Shaping a nanobody against a bacterial SUI1 domain

The target is a bacterial SUI1 domain-containing protein, or possibly one domain of it. The site considered here combines a helical surface, bearing both nonpolar and charged side chains, with loops that include the N-terminal segment.

Target sequence: MKSNSRQVYSTHAPPSAARVRVGRETKGRRGKGVTVVTGVPLRGDALKELGKKLKQTCGSGGTVKDGVIEIQGDHRDRVVQALAPYGWDVKRSGG

The binder is a nanobody of 119 residues, with the starting sequence: QVQLVETGGGLVQPGGSLRLSCAASGFIFELHNMGWARQVPGKGLEWVSRIYVGGKAEYQDSVKGRFTISRDNAKSTVYLQMNSLKPEDTAVYYCAKEEATYGGVKVLWGQGTQVTVSS

Backbone model:
């Protein structure tokens, strides 16, 4: 099995880490709105692939454009948890 | 296919320095934490250093202040600068690609490069 190759990640970010925010946008929308991820220091294919992974984790649709990942529904807590391994300063924003 | 190729190993005197490189291919490099582990003769595999996607570095206590991990996303390469080398650092050093999974991490290793620190 793979147990002897496991490593435990630190979940806290260093002071200089990119500030990634996970919020919710409801303007002009019915229901739970959209989870919005901003500040990710990735572009192009890397950002699109991260967006794909987050959509799969949340089981929801969404888009990636202009540096922002949007996921249908309110998945803020799940997205914060999914972003923990990357070493960014990930914070939930909004209410 | 995923490939990790380590270079830069060799024989060095105590107090010397080496720089290891790991050329990576077959995956989106900047989406993965990368690291180094080593196999000391007669012992199991031990973690040495990790560099996160966000650039944060972590080190085993015994190498802090002597080793520096870095990454170049444009070249898909991770480095380990090893200074003030000691005989205890003698090992086969492996580059590691890490992928977060449910409940933990999946790690893929390279072929390894031998580092020998001897008088």
């Amino acid at each position: 099995m793979k147990s002897n190759s496991r490593q435990v990640y630190s979940t806290h970010a260093p002071p200089s880490a990119a500030r990634v925010r996970v919020g919710r946008e409801t303007k002009g929308r019915r229901g739970k709105g959209v989870t919005v991820v901003t500040g990710v220091p990735l572009r192009g294919d890397a950002l699109k692939e991260l967006g794909k992974k987050l959509k799969q984790t949340c089981g929801s649709g969404g888009t990636v454009k202009d540096g922002v990942i949007e996921i249908q529904g309110d998945h803020r807590d799940r997205v914060v948890q999914a972003l923990a391994p990357y070493g960014w300063d990930v914070k939930r924003s909004g209410g | 296919q995923v490939q990790l190729v380590e270079t830069g190993g060799g024989l060095v005197q105590p107090g010397g320095s080496l720089r290891l490189s790991c050329a990576a291919s077959g995956f989106i490099f900047e989406l993965h934490n990368m690291g180094w582990a080593r196999q000391v003769p007669g012992k199991g595999l031990e973690w040495v250093s990790r560099i996160y996607v966000g650039g944060k570095a972590e080190y085993q206590d015994s190498v802090k202040g002597r080793f520096t991990i870095s990454r170049d996303n444009a070249k898909s390469t991770v480095y380990l600068q090893m200074n003030s080398l000691k005989p205890e650092d003698t090992a086969v050093y492996y580059c590691a690609k890490e992928e977060a999974t449910y409940g933990g991490v999946k790690v893929l290793w390279g072929q390894g490069t031998q580092v020998t620190v001897s008088s």

Residues are numbered sequentially along each chain, not by an antibody scheme. All structures and binding effects are computed rather than measured. Each mutant is built on, and compared with, the best design so far, called the reference. The first reference is the starting nanobody, which cannot be placed reliably on the target.

The first mutant, R50D/V105A, is predicted to destabilize the complex. It reverses a charge in CDR2 and trims a nonpolar side chain in CDR3. Neither design has a dependable pose, so contacts cannot explain the result, and the substitutions are dropped.

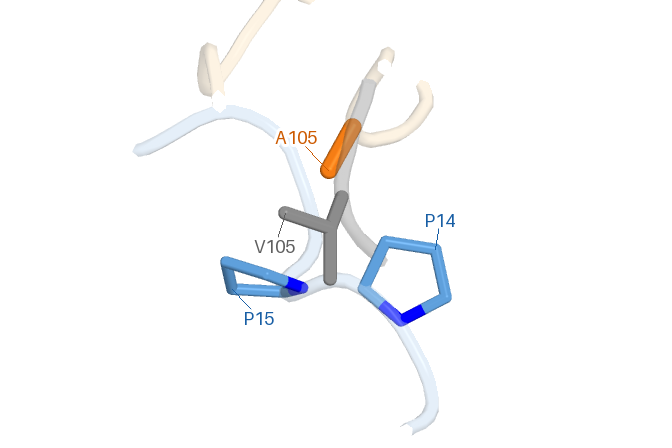
V105A is shown near target P14 and P15, with the old binder laid onto the new pose, the old side chain gray, the new one orange and target residues blue. Only one of the repeated predictions is pictured each time, with dashes for its possible hydrogen bonds; the discussion ignores those that don't recur across predictions.

L31M/G54V is predicted to be affinity-reducing. A CDR1 leucine becomes the more flexible methionine, and a CDR2 glycine gains a branched side chain that restricts its backbone. The binding geometry remains uncertain, and the starting design stays the reference.

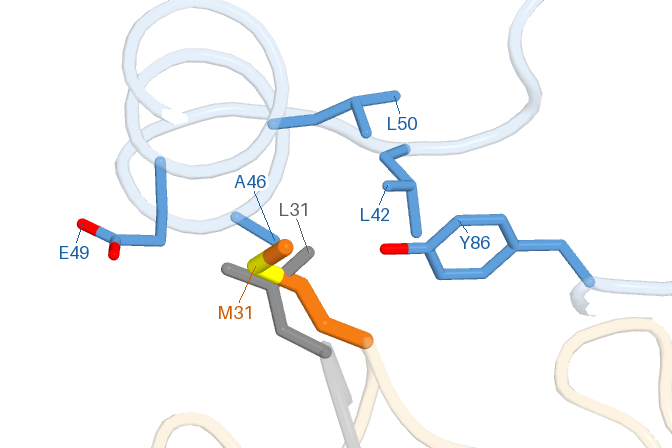
L31M is shown with target L42, A46, E49, L50 and Y86.

Were the binder to take on G54S/K56R, the expected result would be an improvement in binding. A defined pose now emerges, with CDR2 against the target's loops. Binder S54 forms a backbone-to-backbone hydrogen bond with target Y86, and it rests against target G87 and bonds to its backbone. Binder R56 hydrogen-bonds to target S10 and the backbone of H12, and lies against P14. Serine adds a hydroxyl with little bulk, and arginine offers more hydrogen-bond donors than lysine, so both plausibly suit exposed loop backbone. The pair is carried forward.

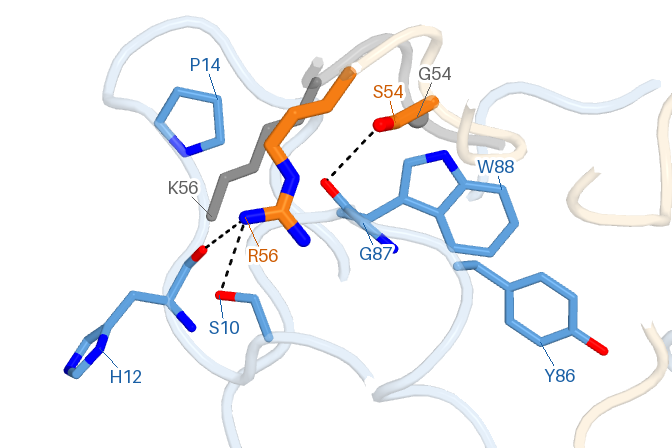
G54S and K56R are shown with target S10, H12, P14, Y86, G87 and W88.

A57T/Y102G stabilizes the modelled complex. Neither binder position, 57 in CDR2 or 102 in CDR3, keeps up a contact with the target before or after, so the contacts do not explain the gain. Glycine may let CDR3 bend more favorably, but that is conjecture. This mutant becomes the reference.

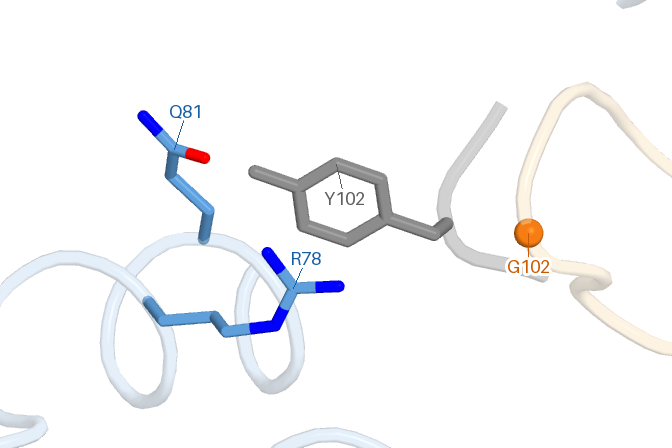
Y102G is shown with target R78 and Q81.

L31M/S54I is computed to be strongly affinity-reducing. In the reference, binder L31 lies against target E49, L50 and Y86, while S54 bonds to the backbone of target Y86 and G87 and fits against G87 and W88. The mutant has no reliable pose. Isoleucine lacks the hydroxyl and may crowd this loop, although the methionine could also contribute.

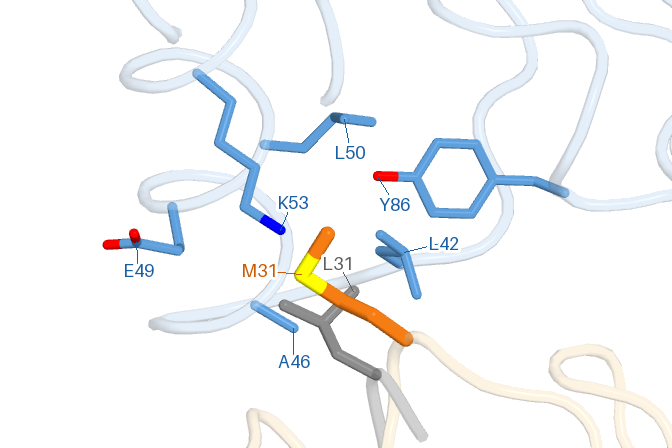
L31M is shown with target L42, A46, E49, L50, K53 and Y86.

With I28T/G104T, the predicted result would be a large loss of binding. Binder I28 had covered target A46 and E49 on a helix, whereas G104 only grazed target R6. Threonine offers less nonpolar surface than isoleucine and less backbone freedom than glycine. Either change might explain why the mutant no longer settles into a clear position.

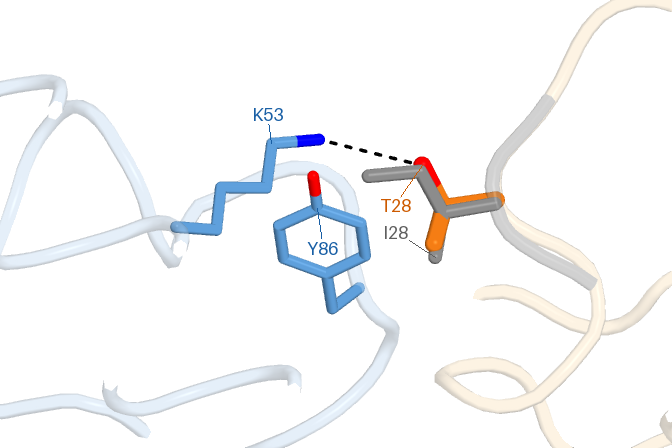
I28T is shown with target K53 and Y86, the old binder laid onto the new pose.

I28H/E30Y is predicted to destabilize the complex severely. Both original CDR1 residues lean on target A46, and I28 also meets E49. Alanine lets a partner approach a helix closely, so rigid rings may fit poorly here. The mutant has no trustworthy pose against which to check that idea.

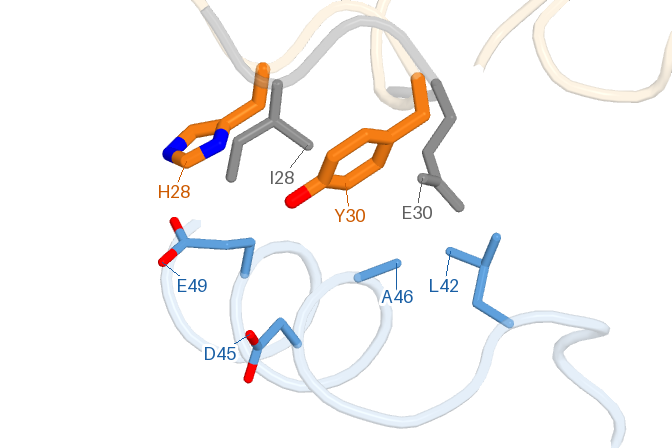
I28H and E30Y are shown with target L42, D45, A46 and E49.

For N33T/V53L, the prediction is sharply reduced affinity. Binder N33 had hydrogen-bonded to the backbone of target P85, and V53 had nestled against target Y86 and W88. The pose now becomes uncertain. Threonine may be too short to make the bond, and leucine too long for the space beside the rings, despite both changes looking conservative.

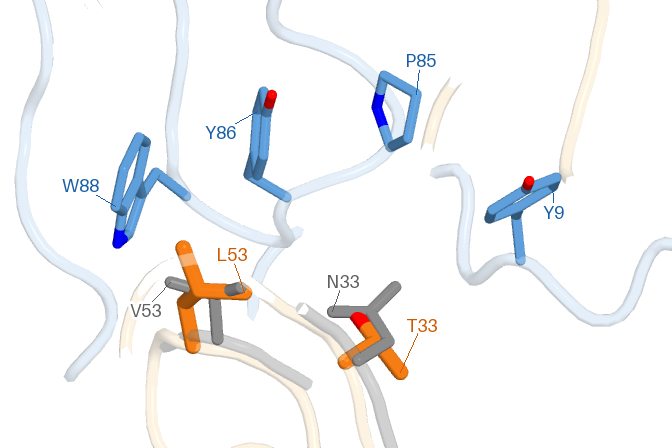
N33T and V53L are shown with target Y9, P85, Y86 and W88.

Were the binder to adopt L31W/L108Y, predicted binding would fall steeply. Binder L108 only brushes target M1 in the reference, while L31 sits among target E49, L50 and Y86. An oversized tryptophan is therefore the likelier reason that no clear pose survives, though the substitutions are not tested separately.

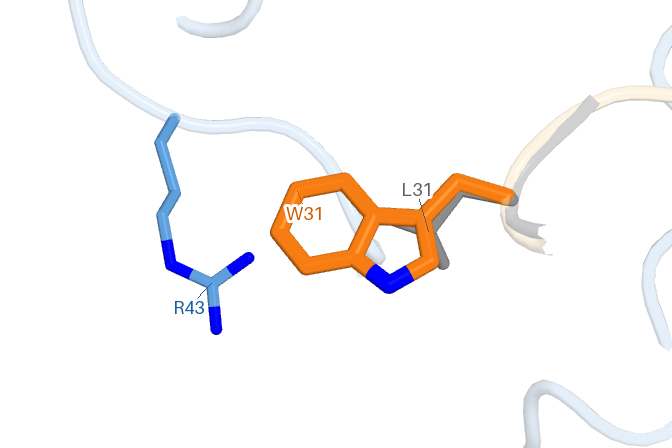
L31W is shown with target R43, the old binder laid onto the new pose.

Y52M/S54W greatly destabilizes the computed complex. Binder Y52 had spread across target Y9, P85, Y86 and G87 and hydrogen-bonded to the backbone of S10. Methionine has neither its ring nor its hydroxyl, and tryptophan puts great bulk where S54 had approached the target backbone. The mutant cannot be placed reliably.

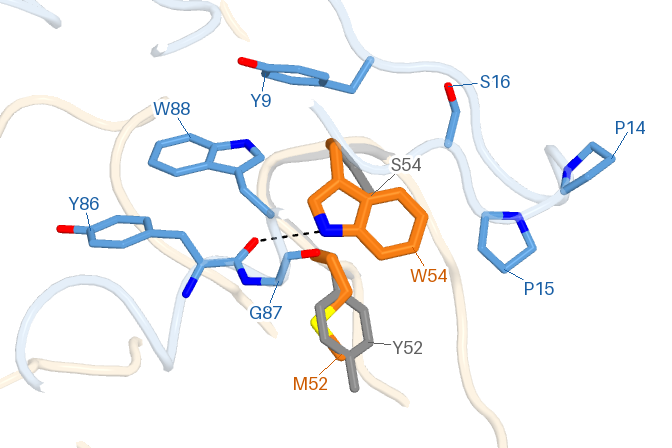
Y52M and S54W are shown with target Y9, P14, P15, S16, Y86, G87 and W88, the old binder laid onto the new pose.

Y52M/E58L is predicted to be affinity-reducing. The binder shifts, and M52 touches only target Y86. The faint contact of binder E58 with target S10 disappears, as does the packing of binder A100 against target P85. The lost tyrosine contacts probably matter most. Because a pose survives with M52 here, the preceding mutant's larger loss likely owes much to S54W.

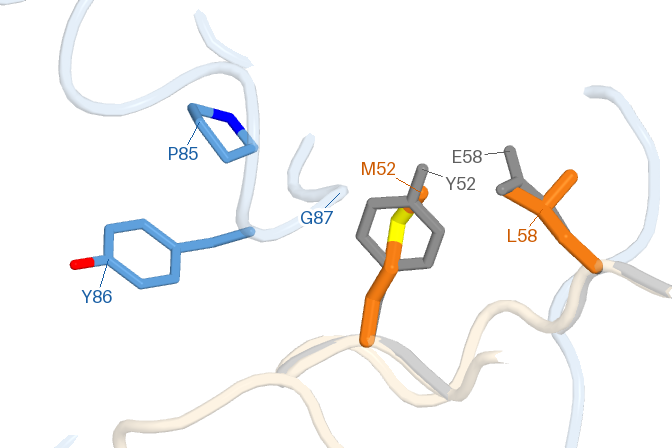
Y52M and E58L are shown with target P85, Y86 and G87, the old binder laid onto the new pose.

With Y52Q/V53Y, the expected result would be a major loss of binding. Glutamine can form hydrogen bonds but lacks the flat face of binder Y52, and tyrosine may not fit where V53 met target Y86 and W88. Moving the ring one position along leaves no defined pose, and the reference is still G54S/K56R/A57T/Y102G.

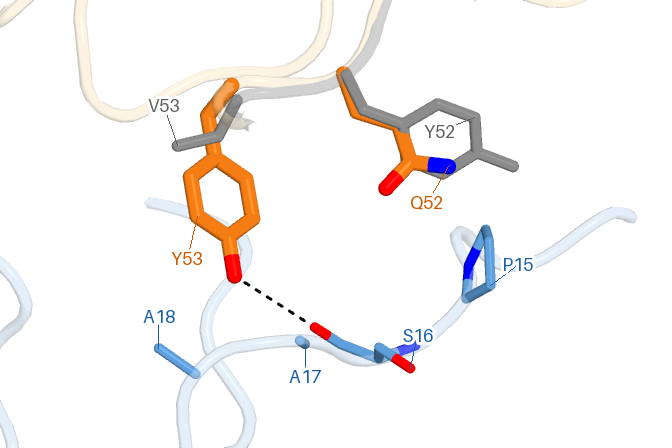
Y52Q and V53Y are shown with target P15, S16, A17 and A18, the old binder laid onto the new pose.

E99D/T101F is predicted to stabilize the complex. Binder residue 99 only skims target K53, before and after. T101 had no lasting contact, but F101 lies among target L50, K53, L54, T57, A82 and Y86. The leucines, alanine, tyrosine ring and hydrocarbon stem of the lysine make a natural setting for a phenyl group, which suggests, without isolating it, that F101 drives the gain. The pose shifts, and binder G102 gains a backbone-to-backbone hydrogen bond with target A82, while Y52 loses its bond to target S10. Both substitutions enter the reference.

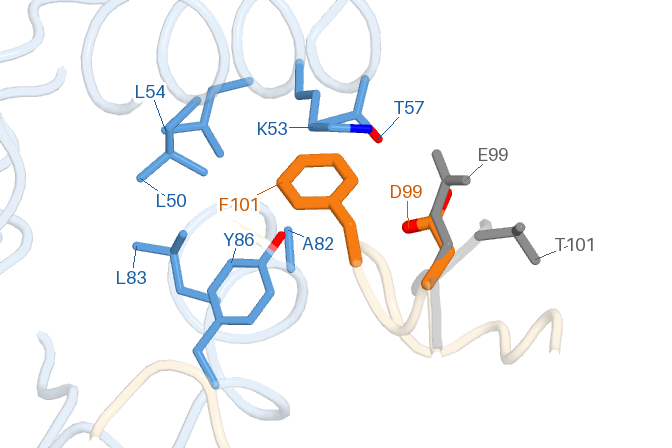
E99D and T101F are shown with target L50, K53, L54, T57, A82, L83 and Y86, the old binder laid onto the new pose.

Y52S/F101T is modelled as strongly affinity-reducing. It removes the binder ring lying on target P85, Y86 and G87, along with the ring seated against the helices, and the pose becomes indeterminate. Earlier references held a pose with T101, so shrinking Y52 probably contributes to the loss.

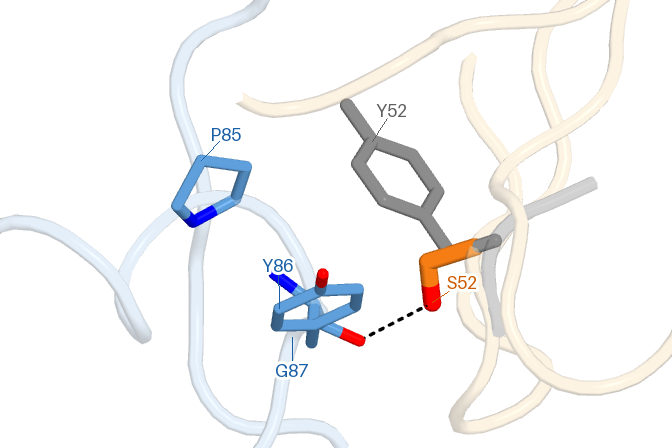
Y52S is shown with target P85, Y86 and G87.

Were the binder to take on L31M/N33I/R56L, it would be expected to bind far more weakly. In the reference, binder N33 and R56 bond to the backbone of target P85 and H12, respectively, and L31 contacts target A46, E49 and L50. Isoleucine and leucine side chains cannot form hydrogen bonds, which may explain why no dependable pose remains. The effect of methionine is again unresolved.

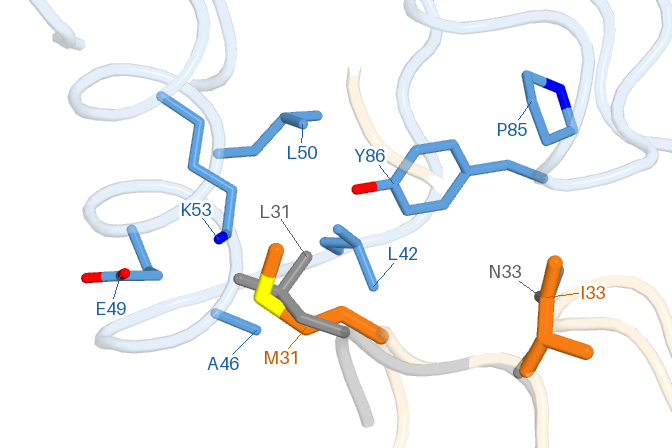
L31M and N33I are shown with target L42, A46, E49, L50, K53, P85 and Y86.

L31F/S54Y severely destabilizes the predicted complex. Rings replace the binder leucine against the target helix and the serine beside target Y86, G87 and W88, leaving the pose unresolved. Valine, isoleucine, tryptophan and tyrosine at position 54 have all appeared in poorer mutants. This suggests a tight space, although each came with another substitution.

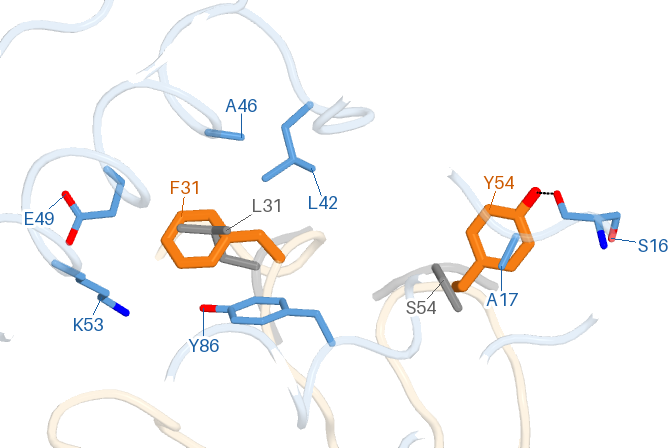
L31F and S54Y are shown with target S16, A17, L42, A46, E49, K53 and Y86.

H32Y/K106N is computed to be roughly affinity-neutral. Neither original binder residue has a persistent target contact. The pose shifts and Y32 just reaches target K53, while N106 stays unengaged. Such marginal contact is consistent with little change, and the reference is retained.

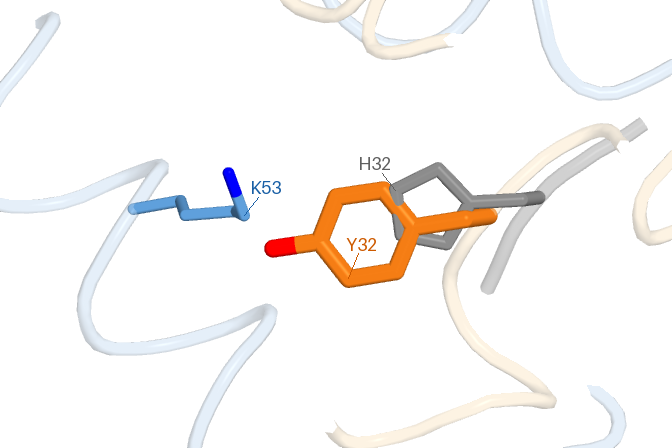
H32Y is shown with target K53.

With H32Y/A100F/G104T, the predicted result would be better binding. Binder A100 had touched only target P85, whereas F100 also reaches Y9, and aromatic rings pack well against both proline and tyrosine. Binder Y32 again grazes target K53, and position 104 makes no sustained contact in either form. Binder Y52 regains its bond to the target S10 backbone, while L31 loses contact with target L50 and F101 with target T57. F100 is the most plausible source of the gain, but it is not tested alone. All three substitutions are kept, and the tolerance of T104 here hints that I28T caused the earlier I28T/G104T loss.

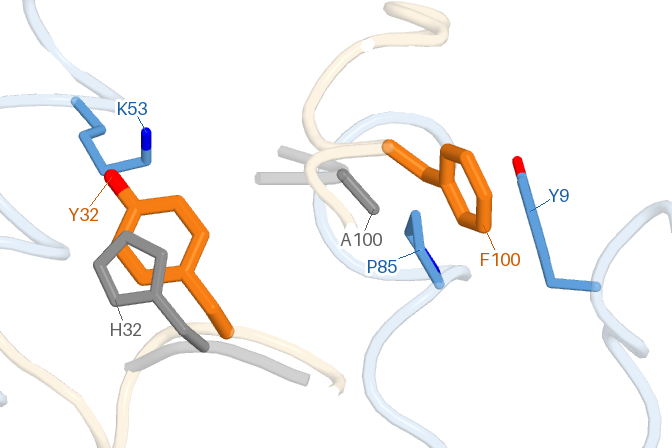
A100F and H32Y are shown with target Y9, K53 and P85.

This mutant is the best design overall. It carries H32Y/G54S/K56R/A57T/E99D/A100F/T101F/Y102G/G104T, has a well-defined modelled interface, and is predicted to bind far better than the starting nanobody.

Final sequence: QVQLVETGGGLVQPGGSLRLSCAASGFIFELYNMGWARQVPGKGLEWVSRIYVSGRTEYQDSVKGRFTISRDNAKSTVYLQMNSLKPEDTAVYYCAKEDFFGGTVKVLWGQGTQVTVSS

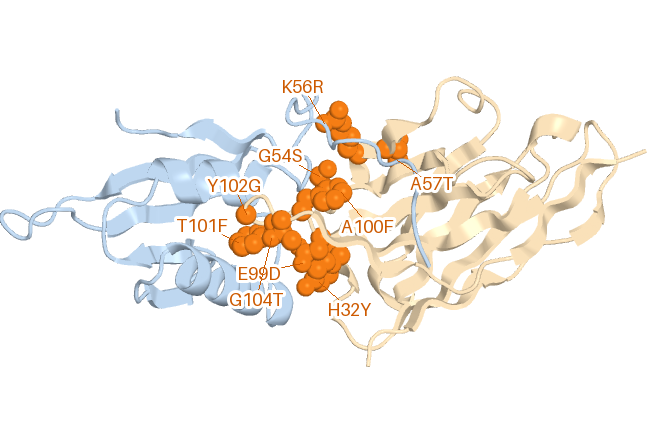
The whole final complex is shown with the target pale blue, the binder pale orange and the side chains that differ from the start as orange spheres.

The predictions favor a binder that combines hydrogen bonds to the target's backbone with nonpolar packing against its helices and loops. In CDR2, that means tyrosine at 52 across target Y9 and P85 to G87, a compact valine at 53 beside Y86 and W88, a small polar serine at 54, and arginine at 56 reaching the N-terminal segment. In CDR3, they favor phenylalanine at 100 against target Y9 and P85 and at 101 in the patch around target L50, L54 and A82, with glycine at 102 bonding through its backbone. In CDR1, aliphatic I28 and L31 cover target A46 and E49, E30 adjoins A46, and N33 bonds to the P85 backbone. Framework residues Y94 and W109 also rest against target M1, though neither is varied.

The predictions disfavor added bulk at binder positions 53 and 54, rings at 28, 30 and 31, loss of the rings at 52 and 101, and nonpolar replacements at 33 and 56. Because every mutant combines substitutions, these preferences are inferences, firmest at positions such as 52 and 54, where several different mutants point the same way.